# Reshaping a minibinder for an AlpA family phage regulatory protein

The target, an AlpA family protein (or one domain of it) from an unclassified Hyphomicrobium: MLDTGGQNDCRAQTIPSGLLSGRAVSRRIVFSLPHITRLEQAGAFPRRRILGPARIAWSADEITAWMQSKLNARGACPFYGPTPLLGTQDRFLSKRDVSRLVVYSGRHIDTLERSGRFPRRIAIGAHRRVYLAREIAHWIATRPTALPGDTA

The starting binder, 63 residues long: MSAAYRRMLRFLRSRGDSPRLIEMQILFPDGEMTAANAIAYYREIGTPEALRYAEELEREEAQ

The site combines a helical surface of the target, including L93's neighbours L101, A137, I140 and A141, with a polar loop from G87 to L93. Binder helix 2 lies across the helical surface, while helix 3 meets target Q89 and R134.

All structures and outcomes here are computed, not measured, and may be mistaken. Each round applies swaps to the reference, the best design so far. Swapped residues are always the binder's, and the residues they touch are the target's.

## Round 1: I22→M + E23→N

I22 packs against target A137, I140 and A141. E23 rests on R134 and A137, near the like charge of D90. What happens with a more flexible residue at 22 and a neutral one at 23?

The variant ranks lower, with no reliable binding pose. Methionine may fit less snugly than branched isoleucine, or R134 may favor a negative neighbour.

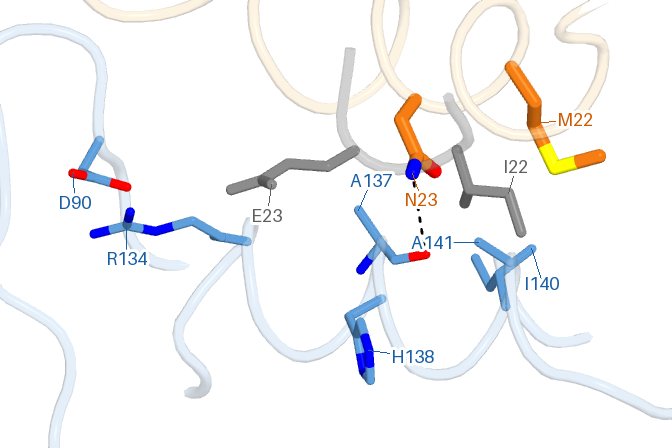
I22→M and E23→N near target D90, R134, A137, I140 and A141, with old side chains gray, new ones orange and target residues blue. Only one of the repeated predictions is pictured each time, with dashes for its possible hydrogen bonds; only those that persist from model to model count as bonds in the text.

## Round 2: I26→A + E44→R

I26 sits against target L93, L101 and A137, and E44 forms a salt bridge with R134. How does the binder take a smaller side chain and a reversed charge?

It comes out behind in the prediction, and its placement becomes uncertain. Alanine probably leaves a hydrophobic gap, while arginine would face another positive charge.

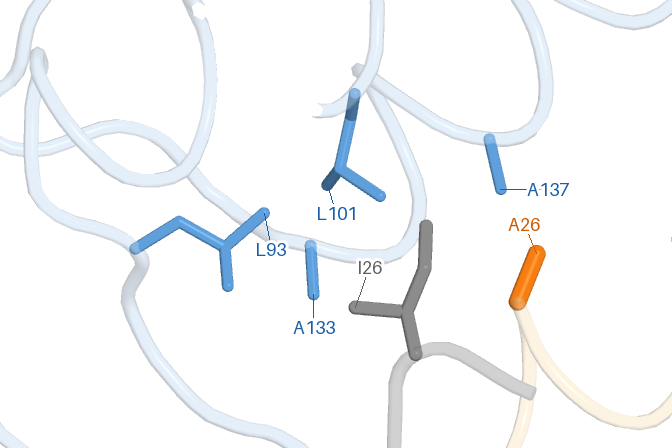
I26→A, overlaid on the earlier pose, with target L93, L101 and A137.

## Round 3: P19→Q + E23→Q

P19 touches target A141, and E23 lies between R134 and D90. Does glutamine suit these helix 2 positions?

The pair is predicted to be damaging, and no convincing complex emerges. A long polar side chain may sit poorly against A141, and Q23 gives up any attraction to R134.

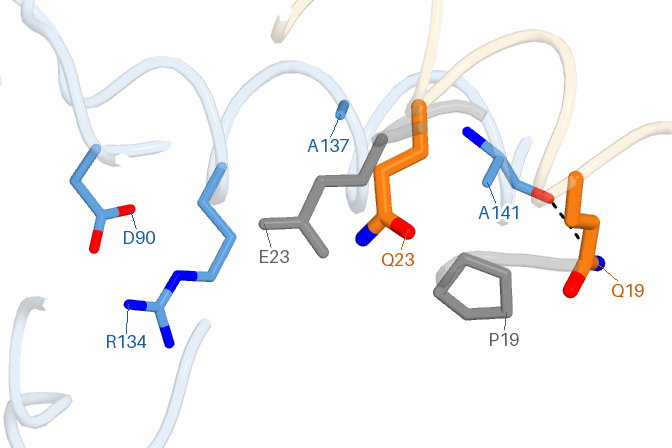
P19→Q and E23→Q beside target D90, R134, A137 and A141.

## Round 4: E23→R + E44→M

Both glutamates contact target R134, but E23 is also close to D90. What does a positive charge at 23 do alongside a nonpolar residue at 44?

These swaps are expected to reduce affinity, and the pose is unresolved. Any attraction to D90 may be outweighed by removing both acids around R134.

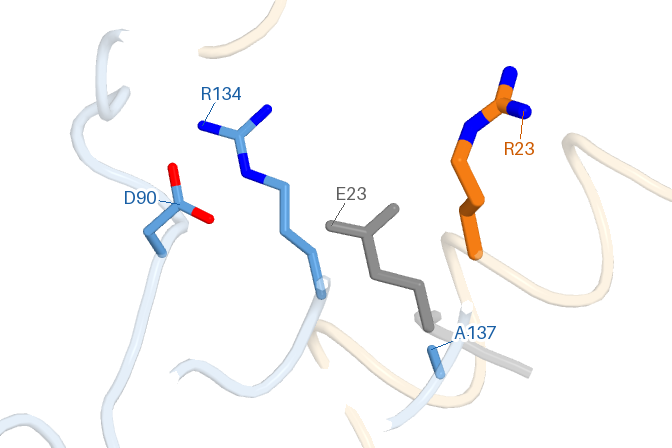
E23→R, overlaid on the earlier pose, with target D90, R134 and A137.

## Round 5: L27→D + E44→Q

L27 leans on target R91, and E44 pairs with R134. Can an acid move from one arginine to the other?

This design ranks lower and has no dependable docking position. Leucine may be using the nonpolar stem of R91, which aspartate would cover poorly, and Q44 cannot form a salt bridge.

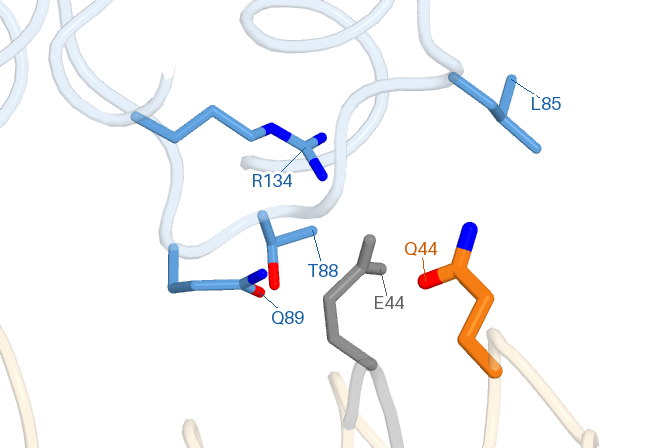
E44→Q, overlaid on the earlier pose, with target T88, Q89 and R134.

## Round 6: R6→K + E23→Q

R6, in helix 1, has no steady target contact, while E23 rests on R134 and A137. How much do two conservative swaps matter?

The result is expected to be a weaker binder, again without a settled pose. Since K6 keeps its charge and replaces a residue outside the interface, suspicion falls on Q23, though it is never tested alone.

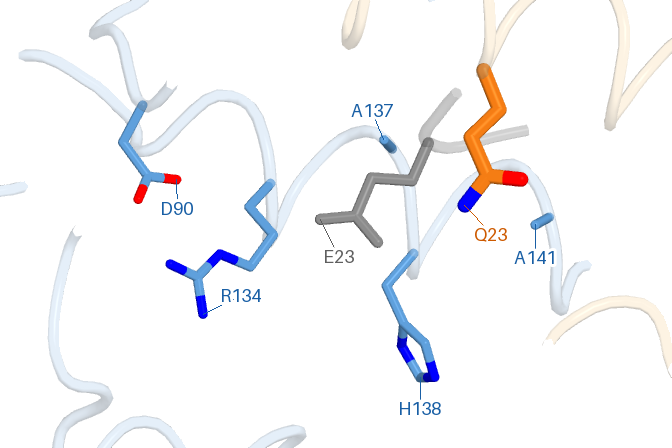
E23→Q among target D90, R134 and A137.

## Round 7: A36→E + N37→T

Neither of these helix 3 residues touches the target consistently. What follows from changing them?

The variant ranks far higher and becomes the reference. T37 only grazes target Q89, E36 has no steady partner, and binder P19 gains a contact with H138. Such small changes do not explain so large a gain. Helix 3 may be better positioned, but neither swap can be credited alone.

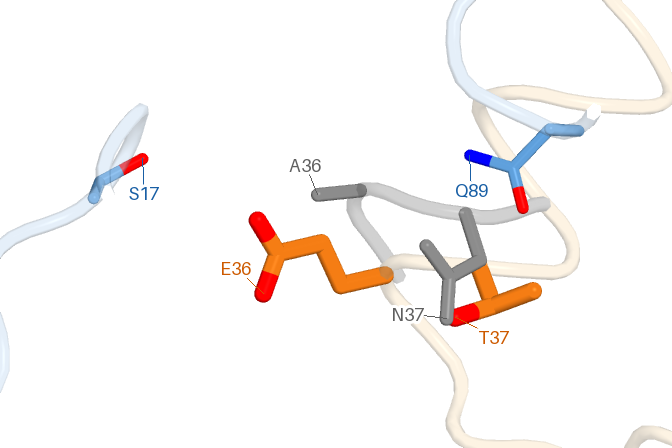
A36→E and N37→T with target S17 and Q89.

## Round 8: F28→W + A40→L

F28, in a binder loop, brushes target R91, and A40 now packs against Q89. What does extra bulk do here?

It comes out far behind in the prediction, with no trustworthy pose. Leucine could push helix 3 away from Q89, or tryptophan could disturb the binder's loop.

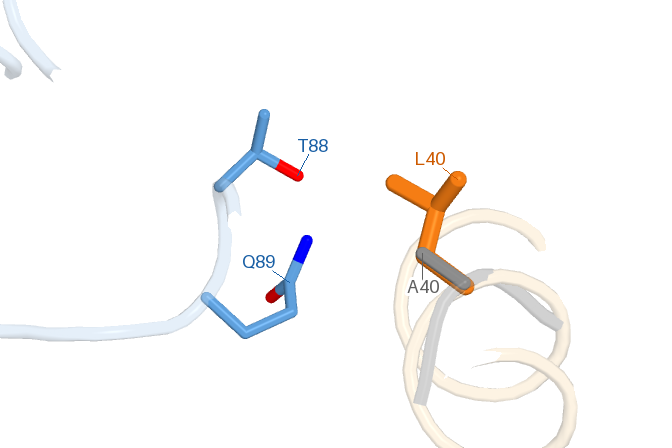
A40→L, overlaid on the earlier pose, with target T88 and Q89.

## Round 9: E23→W + E36→D

E23 still lies against target R134 near D90, and E36 lacks a steady contact. How do an aromatic ring and a shorter acid fare?

They are predicted to be very damaging, and the binder finds no clear placement. Tryptophan may be too large for this charged spot, and aspartate generally supports a helix less well than glutamate.

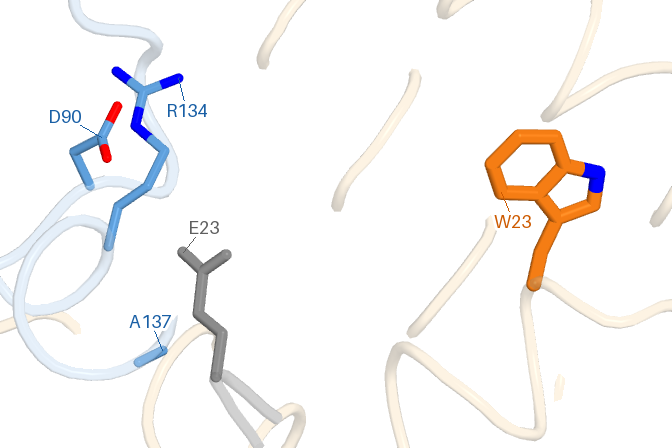
E23→W, overlaid on the earlier pose, with target D90, R134 and A137.

## Round 10: L27→F + A40→L

L27 packs on target R91 and A40 on Q89. What if both present more hydrophobic surface?

The design ranks far lower, and its docking is uncertain. L40 also appears in round 8, which hints at crowding near Q89, but F27 could contribute too.

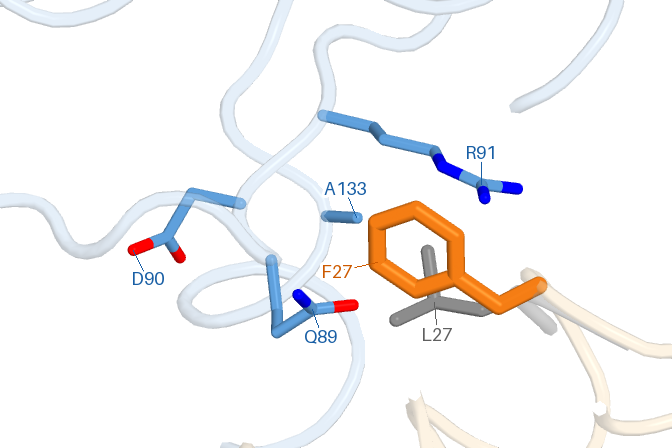
L27→F, overlaid on the earlier pose, with target Q89, R91 and A133.

## Round 11: L27→F + F28→K

L27 rests on target R91, which F28 only skims. What comes of shifting the ring back one position and adding lysine?

A much weaker binder is expected, with no reliable complex. The ring may not fit where leucine does, and K28 puts a positive charge near R91.

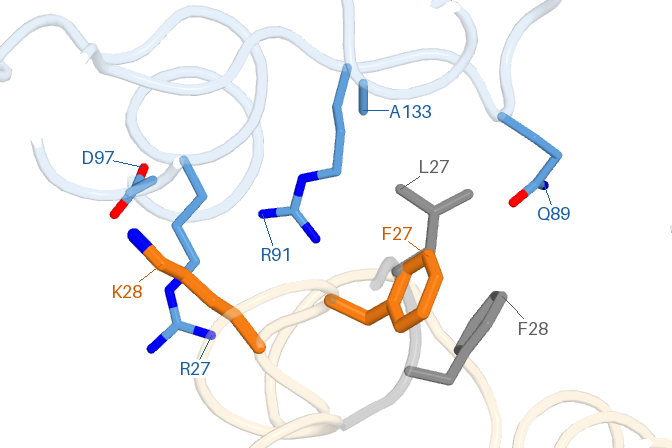
L27→F and F28→K near target Q89, R91 and D97.

## Round 12: L27→M + E44→L

L27 contacts target R91, while E44 bridges to R134 close to D90. Are methionine and leucine suitable replacements?

The variant falls far behind in the prediction and lacks a defined pose. Methionine is a mild change, so a nonpolar residue at the polar 44 site seems the likelier cause.

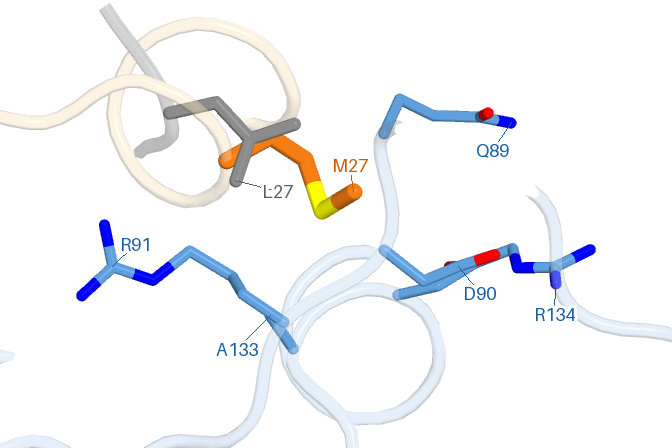
L27→M beside target Q89, R91 and A133.

## Round 13: P19→A + Q25→R

P19 now touches target H138 and A141, whereas Q25 has no steady partner. What do alanine and arginine bring to helix 2?

The pair is predicted to be advantageous and is carried forward. A19 keeps the H138 contact but not A141, and R25 makes no lasting contact. Elsewhere, binder E44 reaches G87 and A40 leaves Q89. Both new residues favor helices, so a steadier or slightly shifted helix is a plausible explanation.

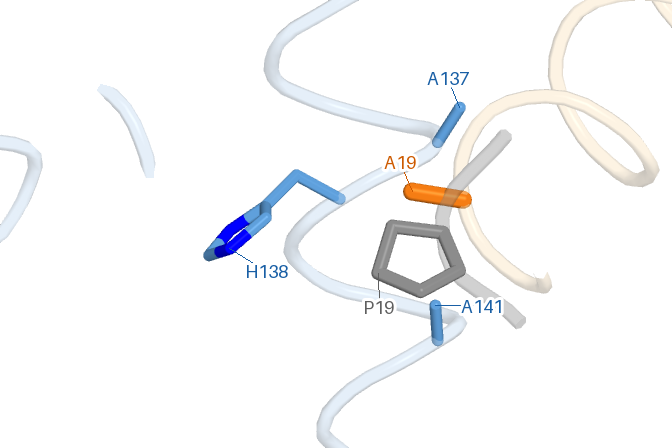
P19→A with target A137, H138 and A141.

## Round 14: F28→L + T37→V

F28 and T37 each lightly touch target Q89. Do the ring and the hydroxyl group matter?

Removing them is expected to reduce affinity sharply, and the pose becomes unreliable. Such faint contacts do not account for this; the two residues may help shape the binder itself.

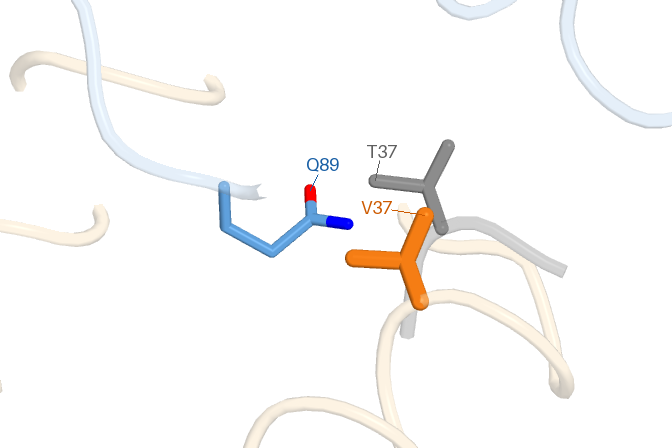
T37→V next to target Q89.

## Round 15: R15→Q + E44→D

R15, in helix 1, has no steady target contact. E44 now packs on G87 near D90, its salt bridge no longer evident. What happens when 15 loses its charge and the acid at 44 is shortened?

This design ranks higher and takes over as the reference. D44 packs on target G87 and Q89 and hydrogen-bonds to the backbone of T88 and Q89, while binder A40 regains Q89. The shorter carboxylate seems well placed to accept bonds from the loop's backbone, despite nearby D90. Q15 makes no steady contact, though an indirect contribution remains possible.

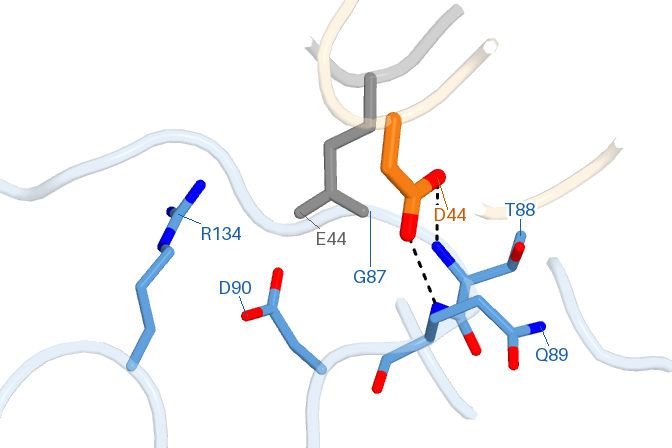
E44→D with target G87, T88, Q89 and D90.

## Round 16: S18→Y + D44→T

Binder S18 grazes target A141, and D44 holds the backbone of T88 and Q89. How do tyrosine and threonine compare?

They come out behind in the prediction. Y18 packs on A141 and binder E36 bonds to the backbone of target G18. However, T44 has only a hydrogen bond to Q89, and A40 loses its packing. The looser hold on the loop probably outweighs the additions.

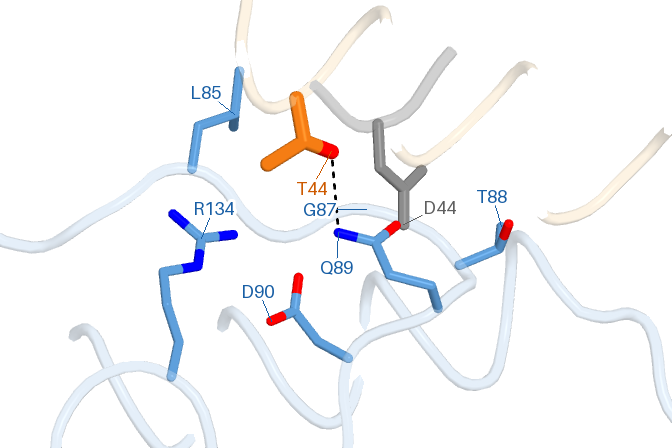
D44→T with target G87, T88, Q89 and D90.

## Round 17: A19→G + T37→E

A19 packs against target H138, and T37 brushes Q89. What is the effect of removing a methyl group at one site and adding a charge at the other?

The variant ranks far lower. G19 loses H138 and merely skims A137 and A141, while E37 still only brushes Q89. Glycine may cost both packing and helix stability, although T37 is also replaced in the large drop of round 14.

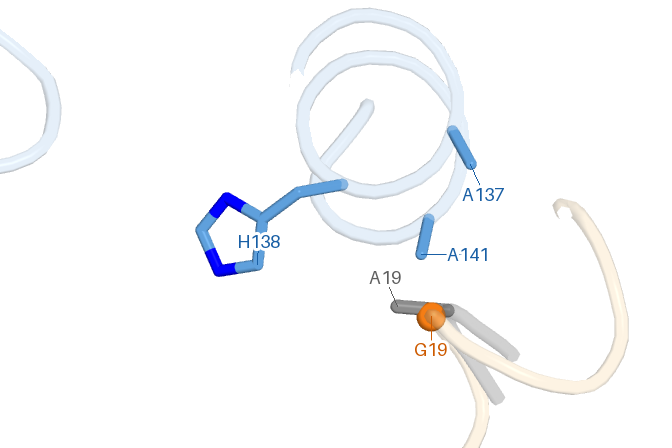
A19→G with target A137, H138 and A141.

## Round 18: R20→L + A40→M

Binder R20 sits near the like charge of target R134, and A40 packs on Q89. How do two larger-than-alanine nonpolar residues fare here?

The combination is predicted to be highly damaging, leaving no credible pose. As with leucine at 40, crowding against Q89 may be responsible.

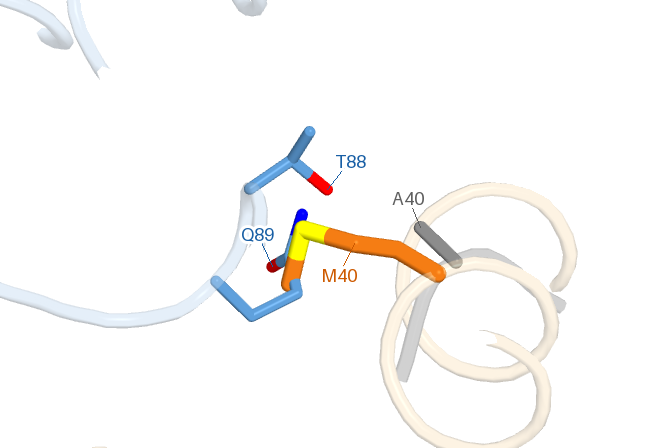
A40→M, overlaid on the earlier pose, with target T88 and Q89.

## Round 19: R20→L + D44→Q

R20 neighbours target R134, and D44 bonds to the backbone of T88 and Q89. What if both charges go?

The design is expected to be a weaker binder. L20 has no steady contact. Q44 packs on Q89 and hydrogen-bonds to it and to the L85 backbone, but lacks aspartate's backbone bonds. Binder L27 also gains A133, and E36 bonds to the G18 backbone. These contacts apparently do not compensate. Because L20 is compatible with a pose here, M40 looks the likelier cause of the larger loss in round 18.

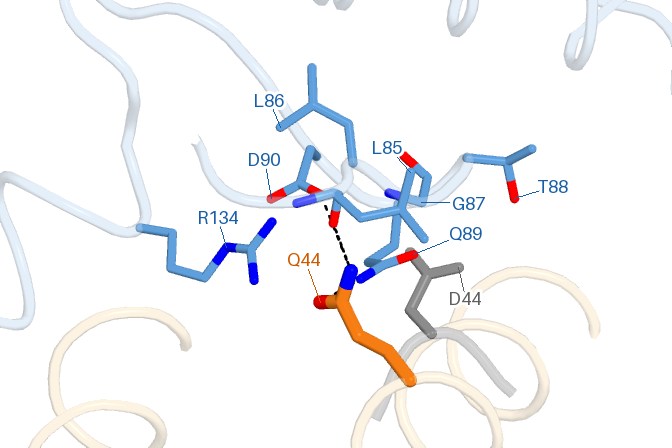
D44→Q with target L85, T88, Q89 and D90.

## What the target wants from a binder

The best design overall comes from round 15 and carries R15→Q + P19→A + Q25→R + A36→E + N37→T + E44→D. It ranks far higher than the start, and its interface is predicted with confidence.

Its sequence: MSAAYRRMLRFLRSQGDSARLIEMRILFPDGEMTAETAIAYYRDIGTPEALRYAEELEREEAQ

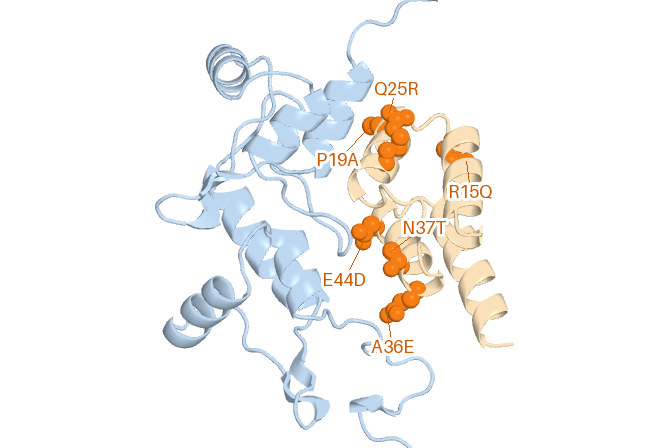
The final complex, with the target pale blue, the binder pale orange and side chains that differ from the start as orange spheres.

Every swap comes paired with another, so preferences at single positions are inferences. On helix 2, the predictions favor branched hydrophobic residues: I22 against target A137, I140 and A141, I26 against L93, L101 and A137, and L27 against R91. They also favor a small helix-forming residue at 19 beside H138, and glutamate at 23 beside R134.

On helix 3, the predictions favor a close fit to the target's polar loop. Small A40 and aromatic Y41 pack on Q89, and the short acid D44 bonds to the backbone of T88 and Q89. E36, which hydrogen-bonds to target S17 in the final model, arrives with T37 in the largest gain, and the two are best kept together.

The predictions discourage bulk at 40, glycine at 19, replacing F28, and giving up the acid at 23 or 44. Like charges near target D90 and R134 may look like obvious things to fix, yet every variant that removes one ranks lower.